The target is the bacterial HTH-type transcriptional regulator SarZ.

Target sequence: MTEINEKEDLLLLDKQLCFPLYACARKIVAAYHPFLKKIGLTYTQYVTMMVIWEKKEISVHDLGERLYLDSGTLTPVLKKLESFGYIERHRSTEDERVVIAILTEKGQALKEQARQVPEQMSCHLTDQGVTFTPDEITALKGELYKILNALK

Starting minibinder sequence: SEEEERARNARIARRYMEELRRLLENADLKDEKARDEILKVLQAIFKYAFEEDLNEFLYFAEFEVLKSISMSKEAAEEVRQMLLRMADEALARQ

Predicted structure:
């Protein structure tokens, strides 16, 4: 992930790809916080709800596949969202070992408040001088998912 | 005023950070009740936190506590000690 054919010192931070990826992830997630606290969600809760808003009903296993998180890691997140009244959890009638997360009416209503968050974040990045062309976004997402799927 | 509200929220966040520190001192991250208490306090800090460095800590702490469910007992204990040091550092900066 660094260039090595020019006899450069590979231990130089500026030659590393993985550090800026890590730093960007930290900074981006932190930047969501002012927008997310207005709707009462942590970032992990927010991305979990994004999948549930899309699917309306999804097994905890399939939810974990979408989020790159195991089901055990998701359980406390789902308990909290259920305590807020945004989802319900039920065992499948076809296989009681399968837990299904279901969007509630209150959770659907929260989606309307949450619609502002992507725009707020986009405006924030633009104000900081961060803009990308559509081709740049497509290329960046492609490389990120290549890494993410390989390390799954 | 906006500055007075920010100052009040910072004081509230600091009190919850101190509670988080106390919980982490004696926690067993493999124990569901201990994790639930920590996550509850993290949610409370999240509500009042304003500063970027604290927001980074809150995300990291939430994620590591969640991941500790699938860790070995030894790895979870290392997470606890790391989070305790980070909480002390965050409190020192406020």
């Amino acid at each position: 992930m660094t260039e090595i054919n020019e006899k450069e010192d590979l231990l130089l931070l500026d030659k590393q790809l993985c550090f800026p990826l890590y730093a960007c992830a930290r900074k981006i997630v932190a930047a969501y916080h002012p927008f997310l606290k207005k709707i009462g969600l942590t970032y992990t809760q927010y991305v979990t709800m994004m999948v549930i808003w899309e699917k309306k009903e999804i097994s905890v296993h399939d939810l974990g596949e979408r989020l790159y998180l195991d089901s055990g890691t998701l359980t406390p997140v789902l308990k909290k969202l259920e305590s807020f009244g945004y989802i319900e959890r039920h065992r499948s009638t076809e296989d009681e070992r399968v837990v299904i997360a279901i969007l509630t009416e209150k959770g659907q209503a929260l989606k309307e408040q949450a619609r502002q968050v992507p725009e707020q974040m986009s405006c924030h990045l633009t104000d900081q001088g961060v803009t990308f062309t559509p081709d740049e976004i497509t290329a960046l997402k492609g490389e990120l998912y290549k890494i993410l799927n390989a390390l799954k | 005023s906006e500055e007075e509200e920010r100052a009040r929220n910072a004081r509230i966040a600091r009190r919850y950070m101190e509670e988080l520190r106390r919980l982490l001192e004696n926690a067993d991250l493999k124990d569901e009740k201990a994790r639930d208490e920590i996550l509850k306090v993290l949610q409370a800090i999240f509500k009042y936190a304003f500063e970027e460095d604290l927001n980074e800590f809150l995300y990291f702490a939430e994620f590591e506590v969640l991941k500790s469910i699938s860790m070995s007992k030894e790895a979870a204990e290392e997470v606890r000690q790391m989070l305790l040091r980070m909480a002390d550092e965050a409190l020192a900066r406020q």

All the structures and binding effects described here are computed, and none has been measured.

## Step 1: Gln43Asp and Ile69Leu

Grafting Gln43Asp and Ile69Leu onto the starting binder loosens its predicted grip on SarZ. The first swap puts a negative charge in helix 2, and the second reshapes a hydrophobic side chain in helix 3. Neither design can be placed reliably on the target, so contacts cannot explain the difference. The start remains the current lead.

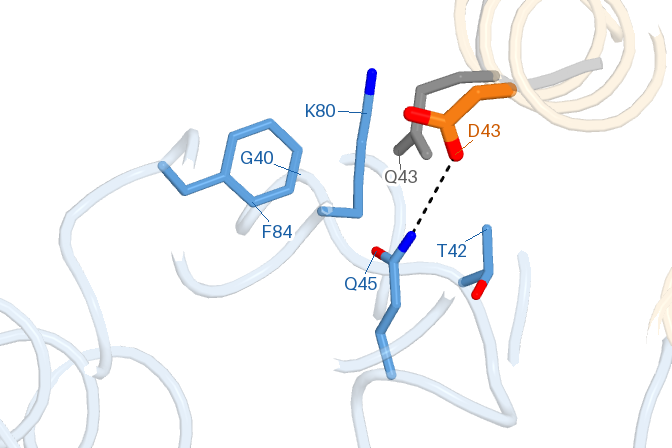
Gln43Asp is shown with target Gly40, Thr42, Gln45, Lys80 and Phe84, with the old side chain gray, the new one orange and the target's residues blue. Each close-up shows one of several predicted models, with close polar atoms joined by dashes; only those that persist from model to model count as bonds in the text.

## Step 2: Phe50Glu and Leu66Trp

Phe50Glu and Leu66Trp make this a worse binder in the prediction. A loop trades an aromatic ring for an acid, while helix 3 takes on a much bulkier side chain. The binding geometry is uncertain before and after, and neither swap can be blamed alone. Both are dropped.

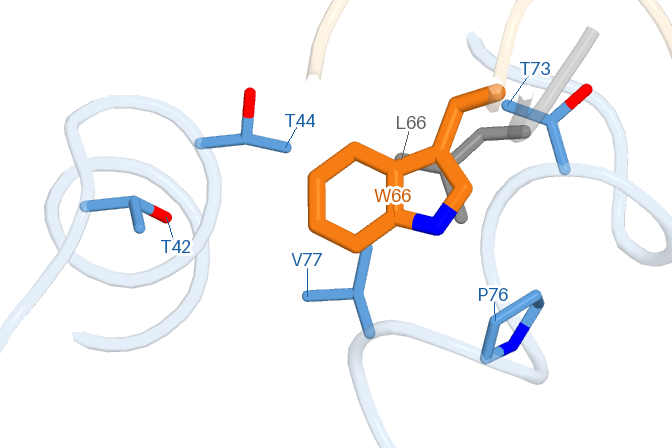
Leu66Trp is shown with target Thr42, Thr44, Thr73, Pro76 and Val77.

## Step 3: Phe46Lys

Following Phe46Lys, the modelled complex shows impaired binding. This is a single swap, so the effect belongs to position 46 in the binder's helix 2. A positive charge may suit it less than a hydrophobic group, though there is no dependable structure to check that against. The lead is unchanged.

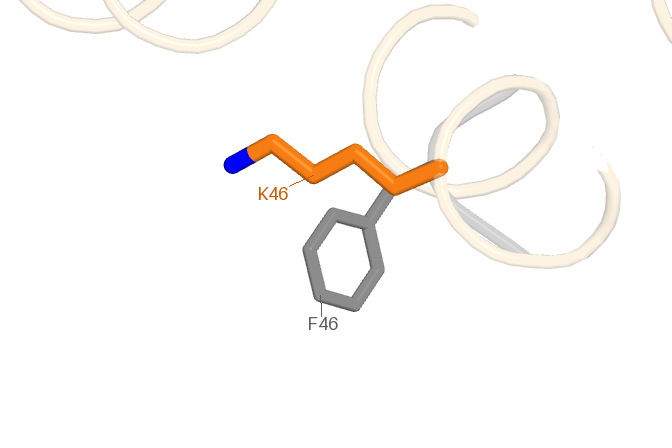
Phe46Lys is shown with the old binder laid onto the new pose and no target residue close enough to draw.

## Step 4: Gln43Glu and Phe46Ile

The expectation is that Gln43Glu with Phe46Ile weakens binding. Both lie in helix 2, where an amide becomes an acid and a flat ring becomes a branched chain. Keeping position 46 hydrophobic is not enough to protect this pair, and the placement is too uncertain to say why. Neither swap is kept.

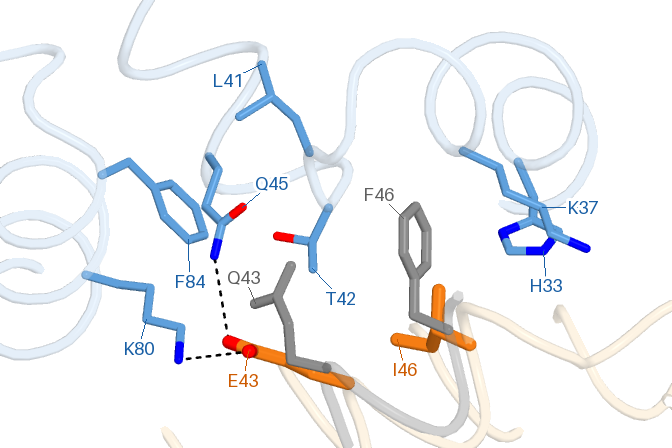
Phe46Ile and Gln43Glu are shown with target residues including His33, Thr42, Gln45 and Lys80.

## Step 5: Asn55Leu and Leu66Thr

Adding Asn55Leu and Leu66Thr to the current lead loosens its computed hold. Helix 3 becomes more hydrophobic at one site and more polar at another, so one swap could mask the other. With no trustworthy contacts, the cause stays open, and the pair is set aside.

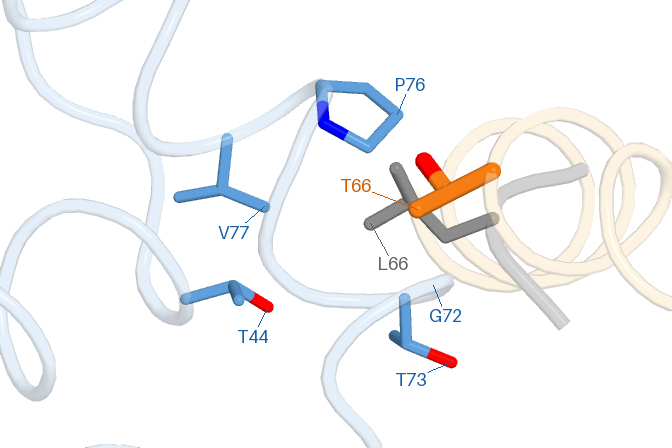
Leu66Thr is shown with target Thr44, Gly72, Thr73, Pro76 and Val77.

## Step 6: Phe46Gln and Asn55Leu

With Phe46Gln and Asn55Leu, the design is predicted to bind worse. Helix 2 loses a ring to a polar amide, and the binder still finds no well-defined seat. Leu55 has now appeared twice, always with a partner, so its own effect is unknown. The start stays in front.

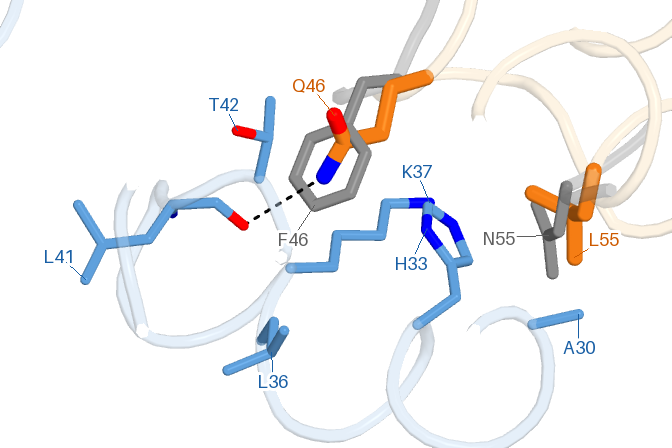
Phe46Gln and Asn55Leu are shown with target residues including Ala30, His33, Lys37 and Thr42.

## Step 7: Ile69Phe

After Ile69Phe, computed binding is about the same. This helix 3 site seems to tolerate a larger hydrophobic group, but that is weak evidence while the binder's position on SarZ is unresolved. The lead keeps Ile69.

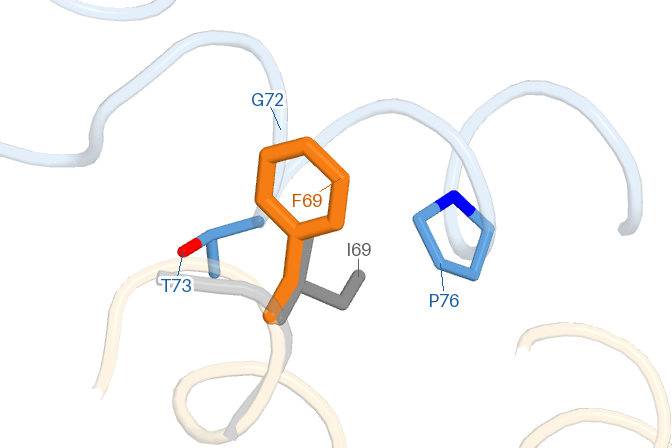
Ile69Phe is shown with target Gly72, Thr73 and Pro76.

## Step 8: Asn55Val

Asn55Val is expected to strengthen binding. The binder now settles into a credible position, with Val55 in helix 3 resting against target Ala30 and His33. A small hydrophobic side chain plausibly suits the alanine methyl and histidine ring, whereas asparagine pays a price for shedding water. Leucine may have been too large here, or its partner swaps may have hidden a benefit. The Val55 design becomes the current lead.

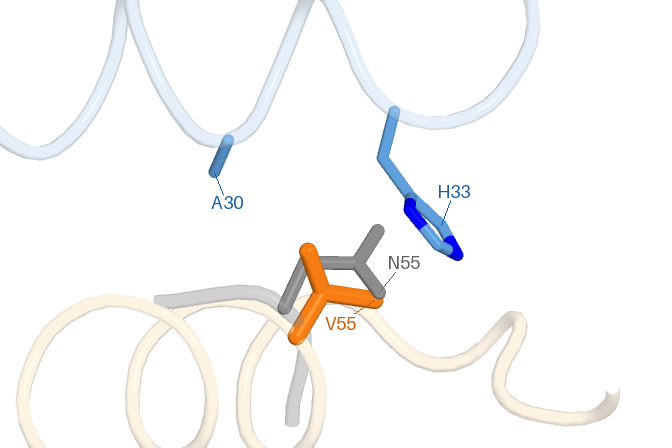
Asn55Val is shown with target Ala30 and His33.

## Step 9: Tyr59His and Ile69Lys

Grafting Tyr59His and Ile69Lys onto the current lead loosens its predicted grip. In the lead's helix 3, Tyr59 nestles among target Val29, Ala30, His33, Thr42 and Tyr43, while Ile69 lies against target Gly72 and Pro76. The variant can no longer be placed reliably. A smaller ring may underfill the first site, and a charge may sit badly at the second. Both swaps are dropped.

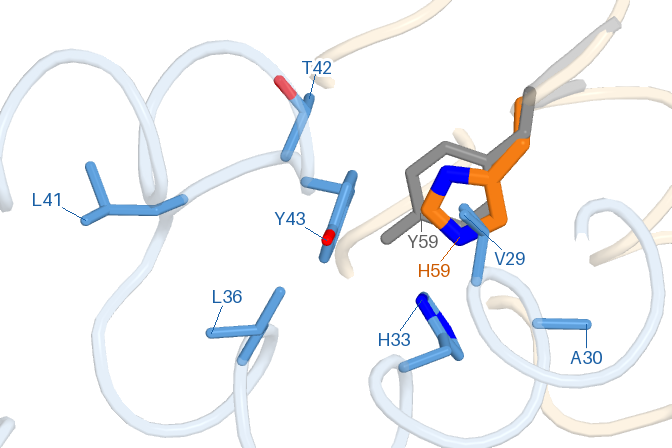
Tyr59His is shown with target residues including Val29, Ala30, His33, Thr42 and Tyr43.

## Step 10: Glu32Asp and Tyr59Phe

Glu32Asp and Tyr59Phe make the design bind worse in the model, and its placement again becomes uncertain. In the lead, Glu32 of helix 2 forms a salt bridge with target Lys79, which the shorter aspartate may struggle to reach. Phenylalanine keeps the ring of Tyr59 but lacks its hydroxyl. Either loss could matter, however conservative the swaps look, and the lead stands.

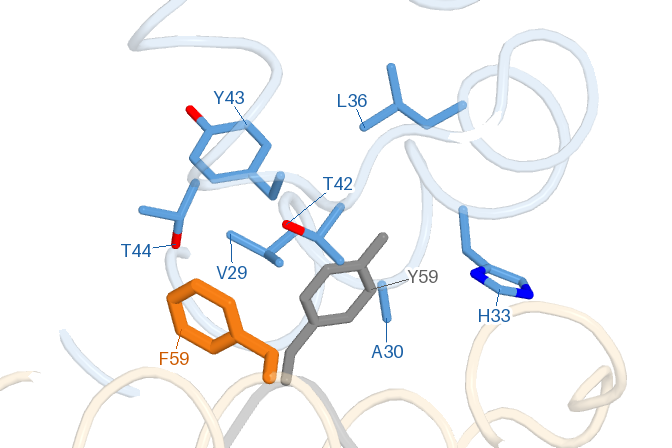
Tyr59Phe is shown with target residues including Val29, Ala30, His33, Thr42 and Tyr43.

## Step 11: Lys40Asp and Phe46Met

Following Lys40Asp and Phe46Met, the complex shows greatly improved predicted binding. Both sit in helix 2. Binder Lys40 only grazes target Lys80, a like charge, whereas Asp40 forms a salt bridge with it. Met46 preserves what phenylalanine provides: a backbone hydrogen bond to target His33 and close contact with His33 and Thr42. Elsewhere, binder Tyr59 gains a hydrogen bond to His33, and binder Phe63 meets target Leu69.

Turning likely repulsion into attraction is an appealing explanation, but flexible methionine may also let the helices settle, and the two effects cannot be separated. Both swaps enter the current lead.

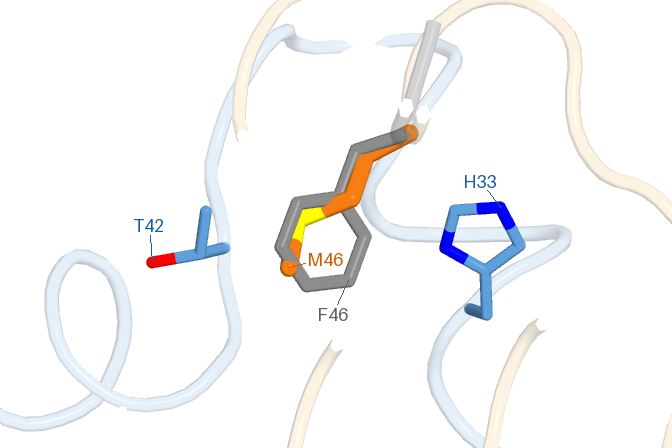
Phe46Met is shown with target His33 and Thr42.

## Step 12: Asp40Tyr and Glu56Asp

The prediction is that Asp40Tyr with Glu56Asp weakens binding. Tyr40 gives up the salt bridge and merely brushes target Lys80. In helix 3, Glu56 pairs with both target Arg26 and Lys27, but the shorter Asp56 reaches only Arg26. Nearby contacts also shift, with binder Phe60 meeting Arg26 and Tyr59 leaving target Ala30. Lost charge pairing is the likely cost, and neither swap is kept.

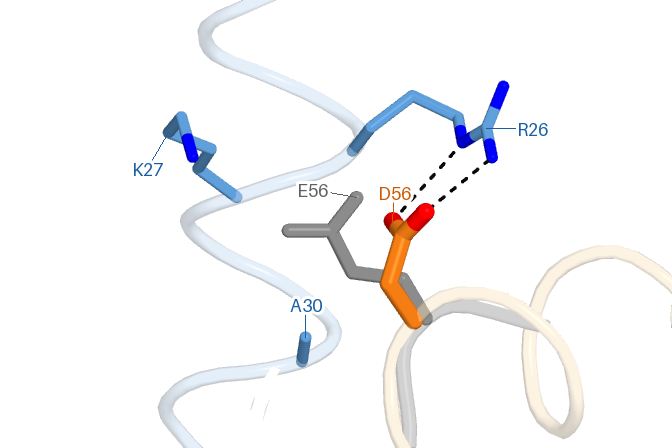
Glu56Asp is shown with target Arg26, Lys27 and Ala30.

## Step 13: Asp36Leu and Ala49Leu

Putting Asp36Leu and Ala49Leu into the current lead sharply loosens its modelled grip. In helix 2, Leu36 leans on target Pro76 in place of the aspartate's salt bridge to Lys79. In the loop, Ala49 makes backbone hydrogen bonds to target His33 and Lys37, while Leu49 keeps only the former. Binder Glu52 also loses its bridge to target Lys27. The added hydrophobic contact apparently cannot repay these polar losses, so the lead stays.

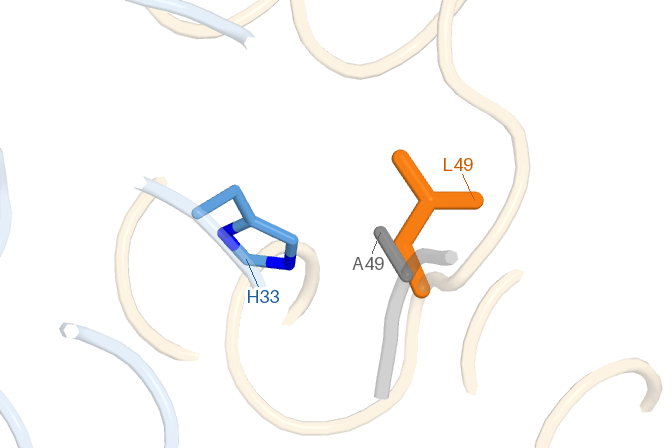
Ala49Leu is shown with target His33.

## Step 14: Met46Val and Phe63Trp

Met46Val and Phe63Trp make this a far worse binder by computation. Val46 retains the contacts with target His33 but falls short of Thr42. Trp63 in helix 3 still touches target Leu69, while binder Tyr59 loses contact with target Tyr43. Valine is short and a poorer helix former than methionine, and bulky tryptophan may push the surfaces apart. Either could contribute, and both are discarded.

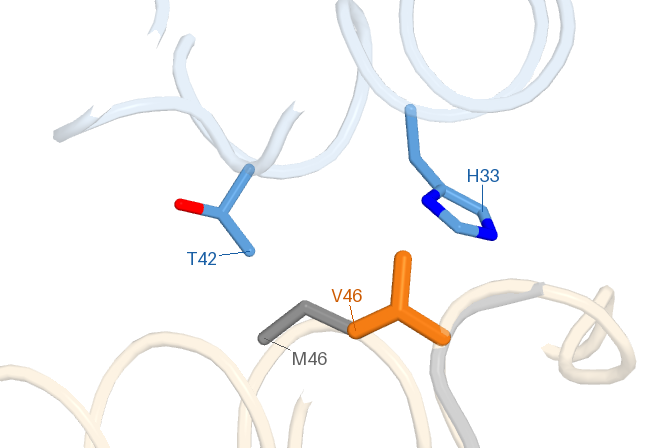
Met46Val is shown with target His33 and Thr42.

## Step 15: Gln43Arg and Glu62Asp

After Gln43Arg and Glu62Asp, predicted binding is severely impaired. Binder Gln43 hydrogen-bonds to target Gln45 and the backbone of Gly40, and lies along Lys80. Arg43 trades all this for contact with target Phe84. In helix 3, Glu62 hydrogen-bonds to target Thr42, whereas Asp62 only skims Thr42 and Thr44. A new backbone hydrogen bond from binder Lys47 to target Lys37 does not compensate. These polar sites probably demand the proper reach and geometry, and the lead is retained.

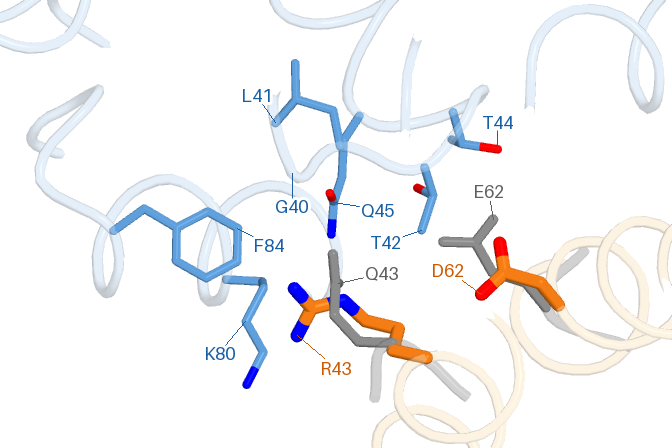
Gln43Arg and Glu62Asp are shown with target residues including Gly40, Thr42, Thr44, Gln45, Lys80 and Phe84.

## Step 16: Ile69His

Ile69His is expected to leave binding roughly unchanged. Isoleucine rests on target Gly72 and Pro76. Histidine lies against Gly72 and Thr73 and hydrogen-bonds to Asp70 and Thr73, while binder Lys67 gains a salt bridge to Asp70. Extra polar contacts need not bring a net gain, perhaps because they replace bonds to water and the proline contact is lost. Ile69 stays.

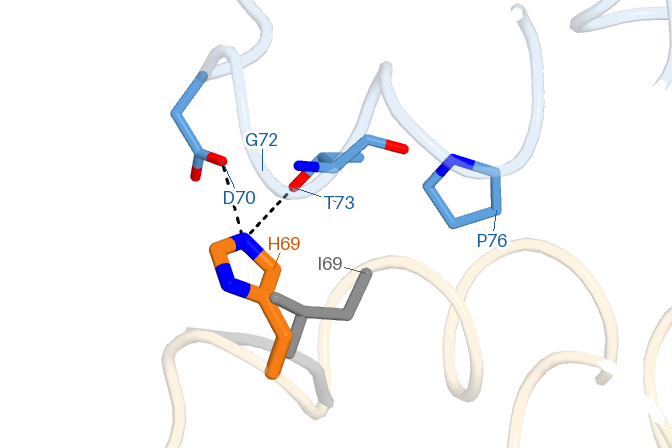
Ile69His is shown with target Asp70, Gly72, Thr73 and Pro76.

## Step 17: Lys47Tyr and Glu62His

Grafting Lys47Tyr and Glu62His onto the current lead weakens its computed hold. Lys47 in helix 2 scarcely reaches target Lys37, and Tyr47 gains a backbone hydrogen bond to it. His62, however, touches target Thr42 without the glutamate's hydrogen bond. Binder Gln43 shifts from target Lys80 to Thr42, and binder Met46 and Tyr59 lose their packing against His33 and Ala30, respectively. As in step 15, losing Glu62 may be costly, though neither step isolates it. The pair is dropped.

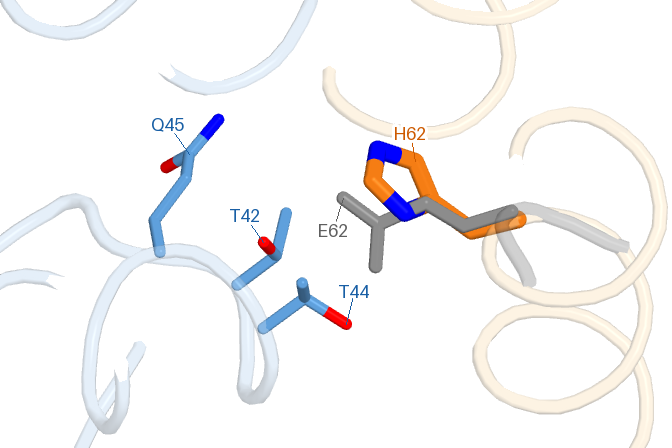
Glu62His is shown with target Thr42, Thr44 and Gln45.

## Step 18: Phe50Asp and Phe63Met

With Phe50Asp and Phe63Met, the design is predicted to bind better. In the binder's loop, Phe50 makes only glancing contact with target Lys37, whereas Asp50 forms a salt bridge to it. Met63 maintains the contact with target Leu69, and binder Glu62 gains a hydrogen bond to target Thr44. The new charge pair and a more adaptable side chain at 63 may both help. Both swaps are carried forward.

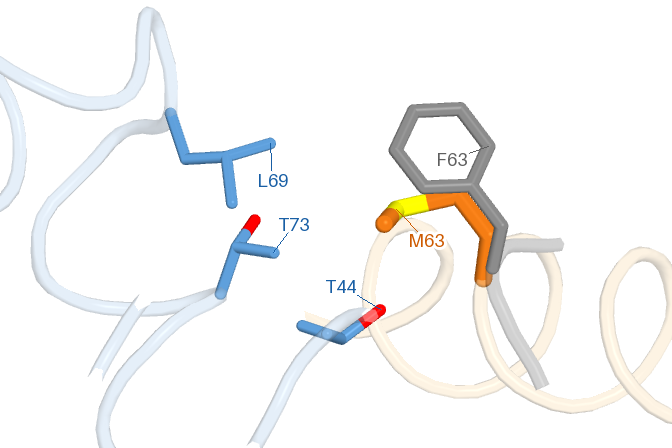
Phe63Met is shown with target Thr44, Leu69 and Thr73.

## The resulting design

The best design overall carries Lys40Asp, Phe46Met, Phe50Asp, Asn55Val and Phe63Met. It is predicted to bind far better than the start, through a confidently modelled interface.

Final sequence: SEEEERARNARIARRYMEELRRLLENADLKDEKARDEILDVLQAIMKYADEEDLVEFLYFAEMEVLKSISMSKEAAEEVRQMLLRMADEALARQ

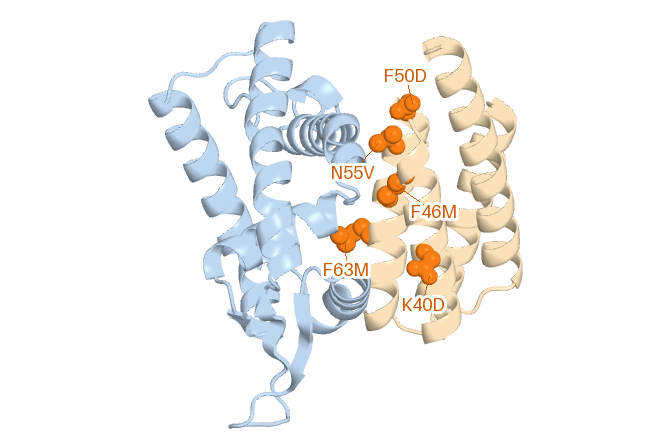
The whole final complex is shown with the target pale blue, the binder pale orange and the side chains that differ from the start as orange spheres.

## What SarZ wants from a binder

The predictions favor a snug, largely hydrophobic center around target Ala30, His33 and Thr42. The binder supplies a small valine at 55, the only swap to help on its own, a flexible methionine at 46, and a tyrosine at 59 that both packs and hydrogen-bonds. Binder Leu39, Met63, Leu66 and Ile69 extend the nonpolar surface over target Leu69, Gly72, Pro76 and Val77, although binder position 69 also tolerates histidine.

Around this center, they favor acids facing the target's basic residues: binder Glu32 and Asp36 at Lys79, Asp40 at Lys80, Asp50 at Lys37, Glu52 at Lys27, and Glu56 at Arg26 and Lys27. They also favor hydrogen-bonding groups of suitable length, with binder Gln43 reaching target Gly40 and Gln45, and binder Glu62 reaching target Thr42 and Thr44.

What to avoid is less certain, since most swaps come in pairs. The predictions lean against shortening the binder's glutamates at 32, 56 and 62, replacing its salt-bridging acids with hydrophobic groups, altering Gln43 or Tyr59, adding bulk at 49 or 63, and placing a charged, polar or beta-branched side chain at 46.